# Nanobody design against a phage protein from Eubacteriales

Target, a phage protein from Eubacteriales (possibly a single domain of it): MNEFAKMIYEQWSKDNDDRNVYFQKGKELHEELQEILSYKLSEKVYMEFCESCLEVEENAFIDGFAYACKCISNGKIEFGGADHE

Starting nanobody, numbered sequentially along the chain and not by an antibody scheme: QVQLVESGGGLVQPGGSLRLSCAASGFTTNRYAIGWYRQAPGKQRELVARFILGRPKEYADSVKGRFTISGDNAKNTVYLQMNSLKPEDTAVYYCNALVLDDDGGSDAEEYWGQGTQVTVSS

Predicted complex (target, then binder):
């Protein structure tokens, strides 16, 4: 399950490679850091923030995928009105 | 040792296109950002486009819609496709990588290529 969900996440990530909107708050934070920190420290902190966001994104995607699969197998969610028994 | 080698610069007319390449080697981790900065005479070096940790793309507002960053994992190469070039795009373009250390708490290590000149002129 986790390997399959990760494969789906990787494909989704490629299909949505222009999703900078997820990092809008990070861009604002980066600009504020650049005002008060040295160049190298500002970039390091920003990259670490981005790294944390990407870890959260991947884990949340995988957890959400697994949760959705559980709900479908329990009959709690139907996709687009198409049903398979 | 990380090494970055740019190519593809040159002279082009306004409205033209160029494709820059950055051959990258020597990474020992996937914890890096890689992309392009530029510096025009008398101006500060500015970010043009980069990948952060292989996924999100970041573009300067002045180049959005005209420039596209892409990568070829098989060739360890990062490209900058520059379309609809304007005289204000004239600059030396540098490949840049910023690499985080594994769990060490050290500062990020920064690497620069030698630069490639792009000139947009009639």
């Amino acid at each position: 399950m986790n390997e399959f969900a990760k494969m789906i996440y990787e494909q989704w990530s490629k299909d949505n490679d222009d999703r900078n909107v997820y990092f809008q708050k990070g861009k604002e934070l980066h600009e504020e850091l650049q005002e008060i920190l040295s160049y190298k420290l500002s970039e390091k902190v920003y990259m670490e923030f981005c790294e944390s966001c990407l870890e959260v994104e991947e884990n949340a995607f995988i957890d959400g995928f697994a949760y959705a699969c559980k709900c479908i197998s329990n009959g709690k969610i139907e996709f687009g009105g198409a049903d398979h028994e | 040792q990380v090494q970055l080698v740019e190519s593809g610069g040159g002279l082009v007319q306004p409205g033209g296109s160029l494709r820059l390449s950055c051959a990258a080697s020597g990474f020992t981790t996937n914890r890096y950002a890689i992309g392009w900065y530029r510096q025009a005479p008398g101006k500060q070096r500015e970010l043009v486009a980069r990948f952060i940790l292989g996924r999100p793309k970041e573009y300067a507002d002045s180049v959005k819609g005209r420039f596209t960053i892409s990568g070829d994992n098989a060739k360890n190469t990062v490209y900058l496709q520059m379309n609809s070039l304007k005289p204000e795009d004239t600059a030396v373009y540098y490949c840049n990588a910023l690499v985080l250390d594994d769990d060490g708490g050290s500062d990020a290590e920064e690497y620069w290529g030698q630069g490639t000149q792009v000139t947009v002129s009639s």

All structures and binding outcomes here are computed predictions, and none comes from an assay.

## 1. Positions 53 and 56

Replacing L with G at position 53 and P with L at position 56, both in CDR2, is predicted to be tolerated. Glycine gives up the packing of L53 against target C50, E51 and L54, while L56 settles on target F23, C50 and L54. One hydrophobic contact may compensate for the other. The starting design remains the template, the best design so far.

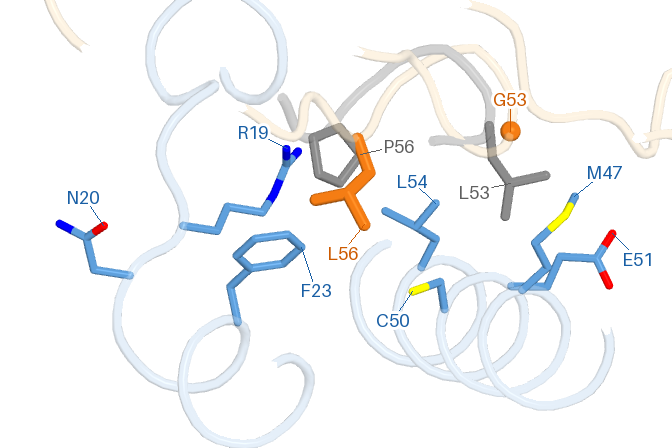
L to G at 53 and P to L at 56 near target F23, C50 and L54, with old side chains gray, new ones orange and target residues blue. The close-ups each come from a single predicted structure, whose polar contacts are dashed; a bond that most other predictions lack is treated as absent in the text.

## 2. Positions 53 and 100

With L to F at position 53 and L to N at position 100 in CDR3, the variant scores below the template. L53 lies on target C50, E51 and L54, and L100 on target K44 and M47. The variant has no reliable pose, so its contacts cannot explain the decline.

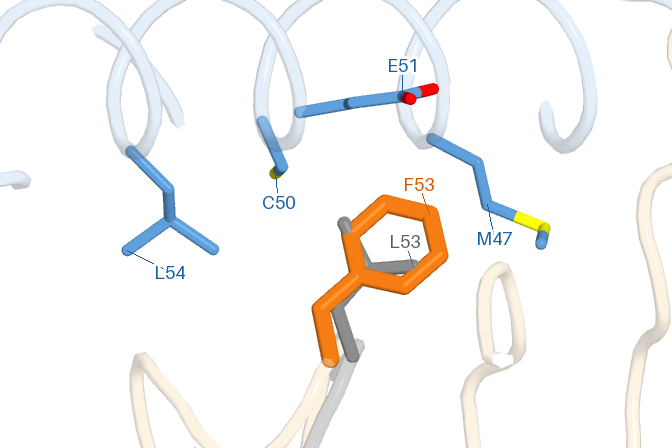
L to F at 53, beside target C50, E51 and L54.

## 3. Positions 58 and 100

E to F at position 58 in CDR2, with L to I at position 100, gives a poorer predicted binder. E58 only grazes target N20, H30 and Y46, and isoleucine keeps position 100 hydrophobic, though branched closer to the backbone. No dependable pose emerges to show which change matters.

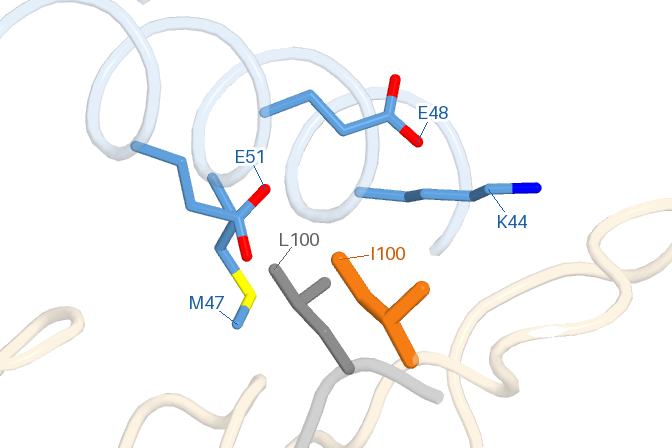
L to I at 100, beside target K44 and M47.

## 4. Positions 98 and 100

After L to I at position 98 and L to D at position 100, predicted affinity is lower. Both CDR3 leucines cover target M47. Aspartate could be a poor fit between that methionine and the acidic target E48, but the pose is too uncertain to confirm this.

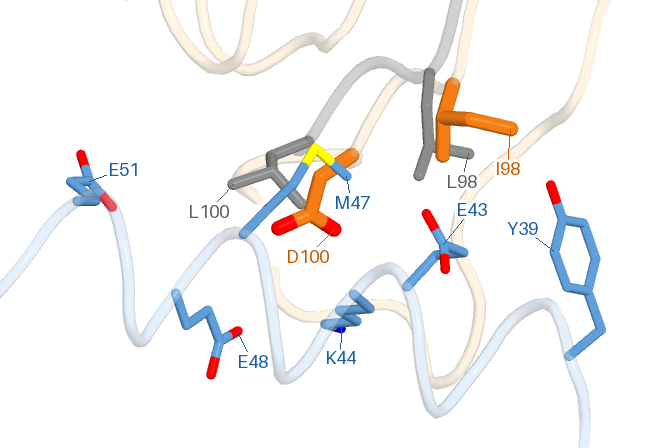
L to I at 98 and L to D at 100, near target E43, K44, M47 and E48.

## 5. Positions 104 and 108

G to P at position 104 and A to I at position 108, both in CDR3, are together predicted to be advantageous. Where alanine only brushed the target, I108 packs against target K40, E43 and K44, whose side chains offer nonpolar stems despite their charged tips. P104 and binder S106 gain backbone hydrogen bonds to target K44, and L100 now reaches target E48. In CDR2, R55 gains a hydrogen bond to target S13.

Proline may steady the loop while isoleucine fills space, though their contributions cannot be separated. This variant becomes the template.

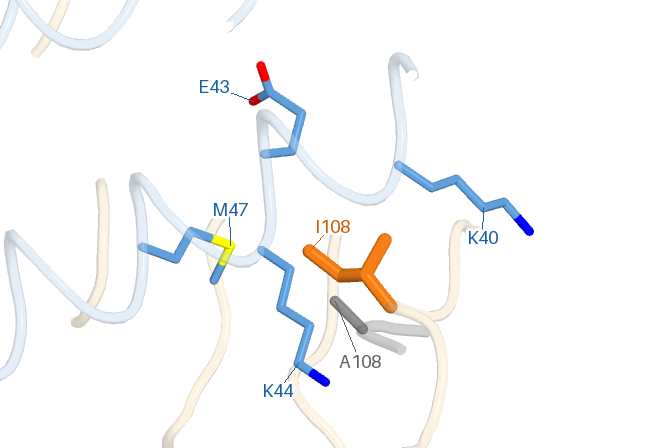
A to I at 108, beside target K40, E43 and K44.

## 6. Positions 50 and 100

The variant with R to K at position 50 in CDR2 and L to K at position 100 scores far below the template. K50 keeps the salt bridge to target E43. K100 forms salt bridges to target E48 and E51 but no longer packs on target K44, and I108 loses its packing on target E43. The added charge pairs may not repay the lost packing.

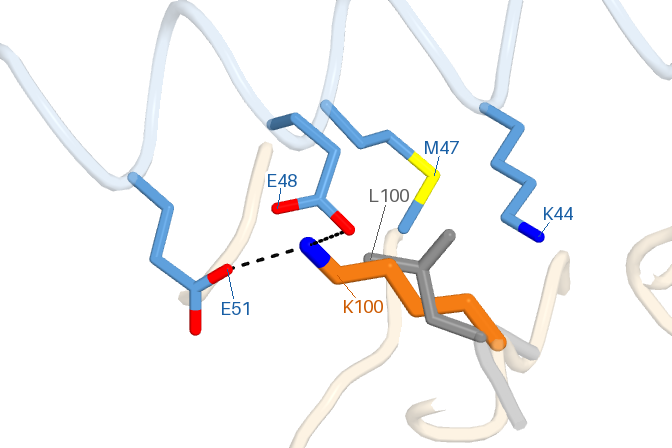
L to K at 100, among target K44, M47, E48 and E51.

## 7. Positions 55 and 108

R to F at position 55 in CDR2, with I to H at position 108, is predicted to be very damaging. F55 trades the hydrogen bond to target S13 for packing on target F23 and L54, and removes a positive charge near target R19. H108 makes no lasting contact, and the backbone bonds from P104 and S106 to target K44 disappear. A loosened CDR3 is one plausible cause.

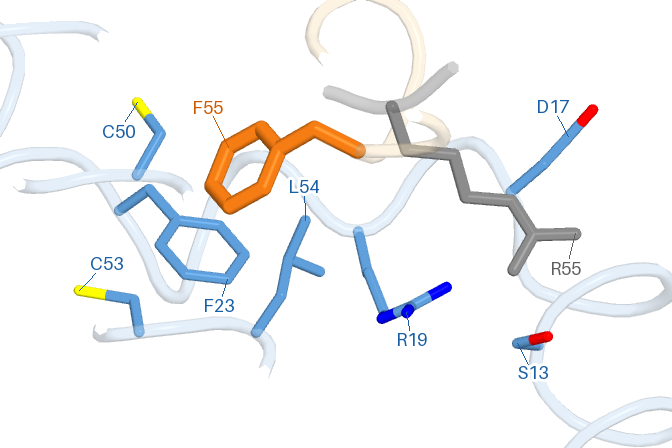
R to F at 55, near target S13, R19, F23 and L54.

## 8. Positions 55 and 100

Predicted affinity is much lower with R to L at position 55 and L to S at position 100. L55 leaves target S13 for F23, C50 and L54. The small S100 only skims target M47, and binder A33 also loses its packing there. Uncovering the methionine probably costs more than any gain in CDR2.

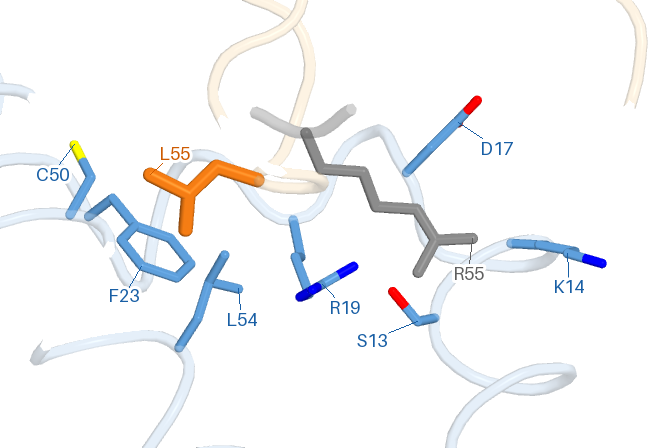
R to L at 55, near target S13, F23, C50 and L54.

## 9. Positions 31 and 50

R to K at position 31 in CDR1 and R to M at position 50 make a much poorer predicted binder. K31 preserves the salt bridge to target E51, but neutral M50 loses the one to target E43, and P104 loses its bond to target K44. The missing charge at 50 is the likelier cause, although it is not tested alone.

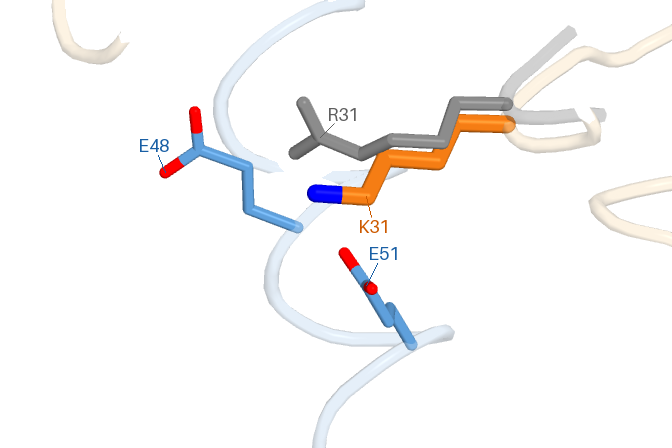
R to K at 31, beside target E48 and E51.

## 10. Positions 31 and 108

With R to H at position 31 and I to Y at position 108, the variant scores far below the template. Mostly uncharged histidine is a weak substitute for arginine opposite target E51, and tyrosine may be too bulky for the site on target K40, E43 and K44. Without a trustworthy pose, both explanations are conjecture.

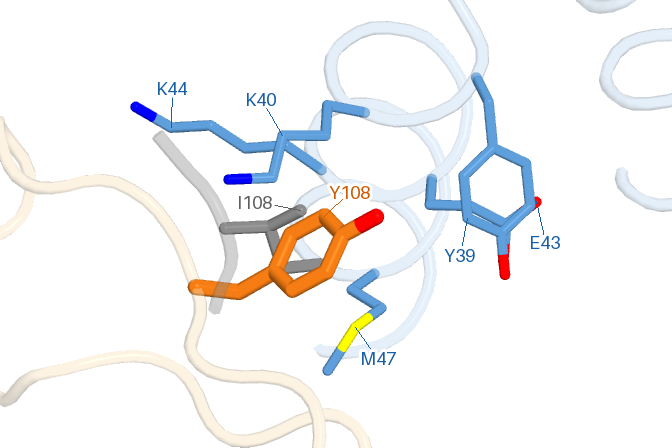
I to Y at 108, beside target K40, E43 and K44.

## 11. Positions 31 and 32

R to E at position 31 and Y to D at position 32, both in CDR1, are predicted to be strongly damaging. The salt bridge to target E51 is gone, both new residues merely graze target M47, and L100 slips off target K44. Making this loop acidic near target E48 and E51 probably turns attraction into repulsion.

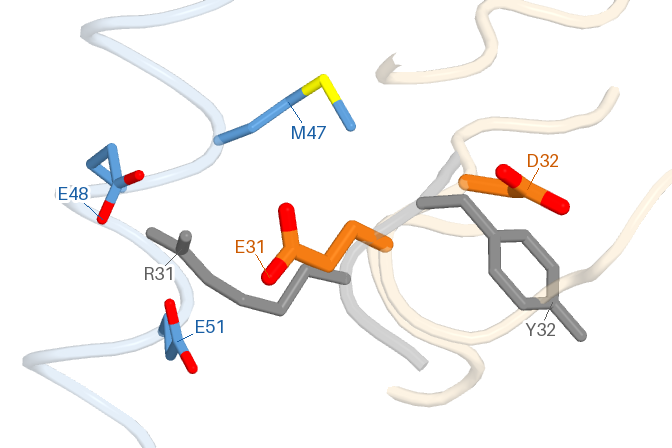
R to E at 31 and Y to D at 32, near target M47, E48 and E51.

## 12. Positions 32 and 105

Y to L at position 32 and G to E at position 105 in CDR3 leave predicted affinity about the same. Before and after, position 32 only brushes target M47 and position 105 only brushes target K44. Both appear peripheral, and neither replacement is kept.

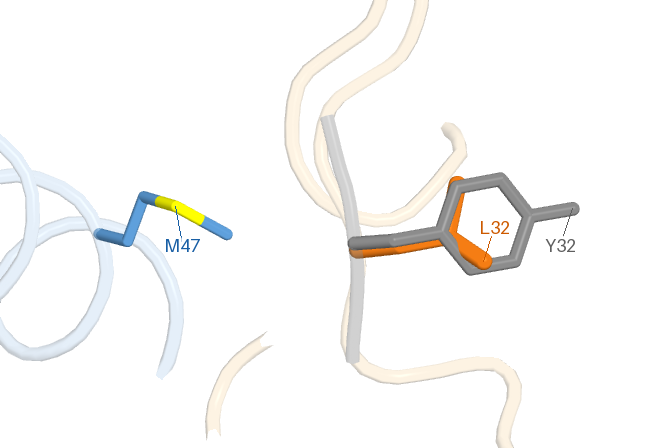
Y to L at 32, beside target M47.

## 13. Positions 55 and 100

R to Y at position 55, with L to G at position 100, yields a far poorer predicted binder. Tyrosine replaces the arginine that bonds to target S13, and glycine leaves no side chain to cover target K44, M47 and E48. The pose is unreliable, so the cause stays open.

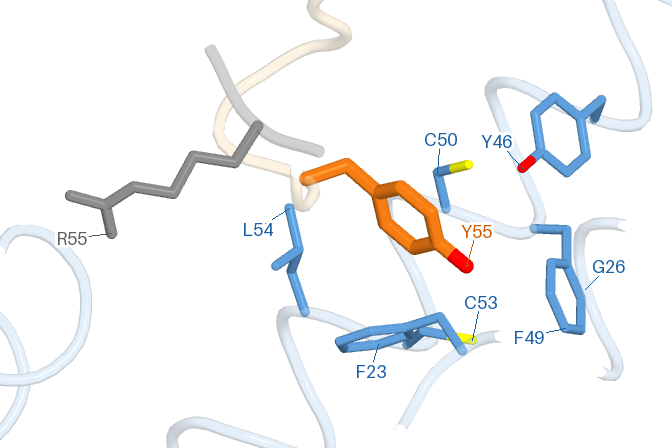
R to Y at 55, near target F23, C50 and L54.

## 14. Positions 53 and 57

The CDR2 replacements L to V at position 53 and K to I at position 57 score below the template. The shorter V53 hardly reaches target C50 and L54, and I57 cannot keep the salt bridge to target D17. R55 shifts from target S13 to F23 and C50. Since even glycine at 53 is tolerated alongside L56, the lost packing may matter only when nothing makes up for it, or the lost salt bridge may dominate.

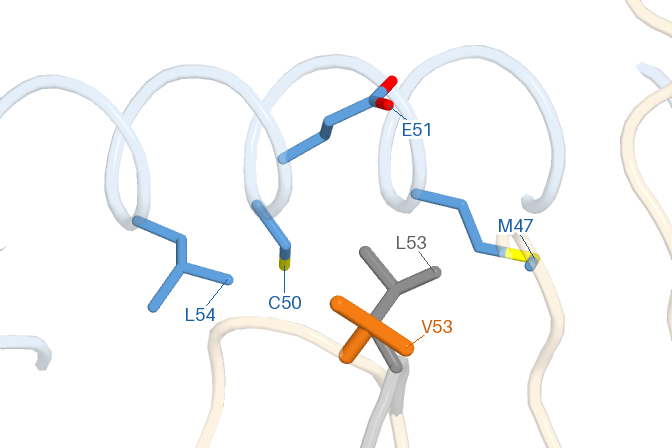
L to V at 53, beside target C50, E51 and L54.

## 15. Positions 106 and 108

S to L at position 106 in CDR3 and I to V at position 108 are predicted to be tolerated. L106 retains the hydrogen bond to target K44, as expected for a backbone contact. V108 no longer packs on target E43 but holds K40 and K44, which seems sufficient. The template is unchanged.

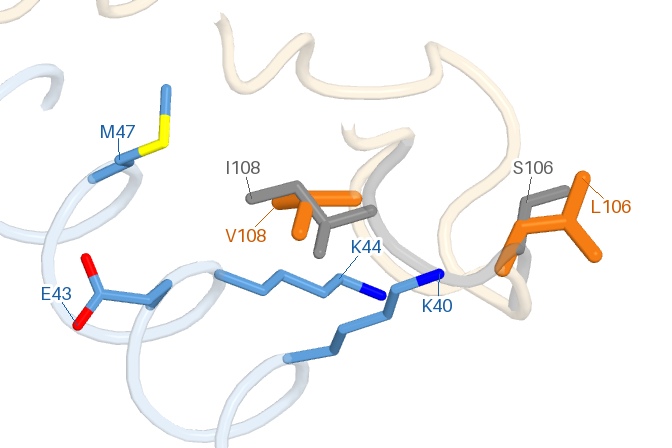
S to L at 106 and I to V at 108, near target K40, E43 and K44.

## 16. Positions 55 and 56

With R to K at position 55 and P to I at position 56, predicted affinity is higher. R55 bonded to target S13 but sat near the like charge of target R19. K55 instead forms a salt bridge to target E10, packs on target Y9 and L54, and makes a backbone hydrogen bond with R19. I56 covers target F23, C50 and L54, where proline had no stable contact. K57 also gains packing on target D17, and I108 on target M47.

The pair probably works by filling the hydrophobic patch from 56 while keeping a useful charge at 55. This variant becomes the template.

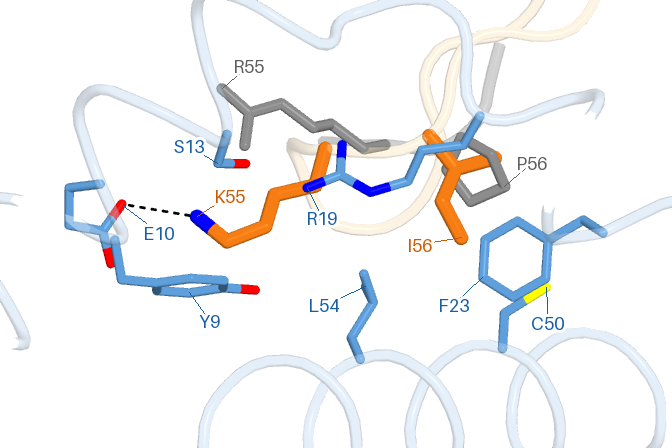
R to K at 55 and P to I at 56, near target Y9, E10, R19, F23, C50 and L54.

## What this target wants

The best design combines K55, I56, P104 and I108. It is a far better predicted binder than the start, with moderate confidence in the modelled interface.

Final nanobody: QVQLVESGGGLVQPGGSLRLSCAASGFTTNRYAIGWYRQAPGKQRELVARFILGKIKEYADSVKGRFTISGDNAKNTVYLQMNSLKPEDTAVYYCNALVLDDDPGSDIEEYWGQGTQVTVSS

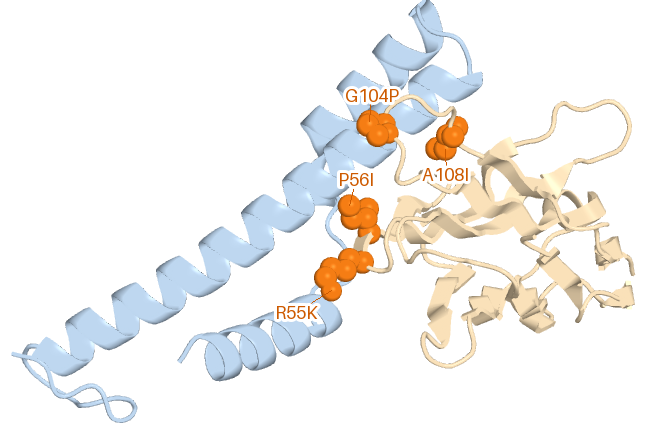
The final complex, with the target pale blue, the binder pale orange and side chains that differ from the start as orange spheres.

The predictions favor aliphatic side chains over two target surfaces. Binder L53 and I56 cover the patch formed by target F23, C50 and L54, with I52 also on C50. Binder A33, L98, L100 and I108 gather around target M47 and the stems of K40, E43 and K44. Valine also serves at 108. P104 and position 106 hold target K44 through the backbone, while E58 and E110 hydrogen bond to target Y46 and Y39.

Around this packing, the predictions favor positive binder residues facing target acids: R31 with E51, R50 with E43, K55 with E10 and K57 with D17. Positions 32 and 105 and the side chain at 106 appear to allow some variation.

The predictions disfavor replacing L100, acidic residues in CDR1, losing the charge at 50, 55 or 57, and aromatic rings at 53 or 108. Every replacement comes paired with another, so these preferences are inferences from combinations.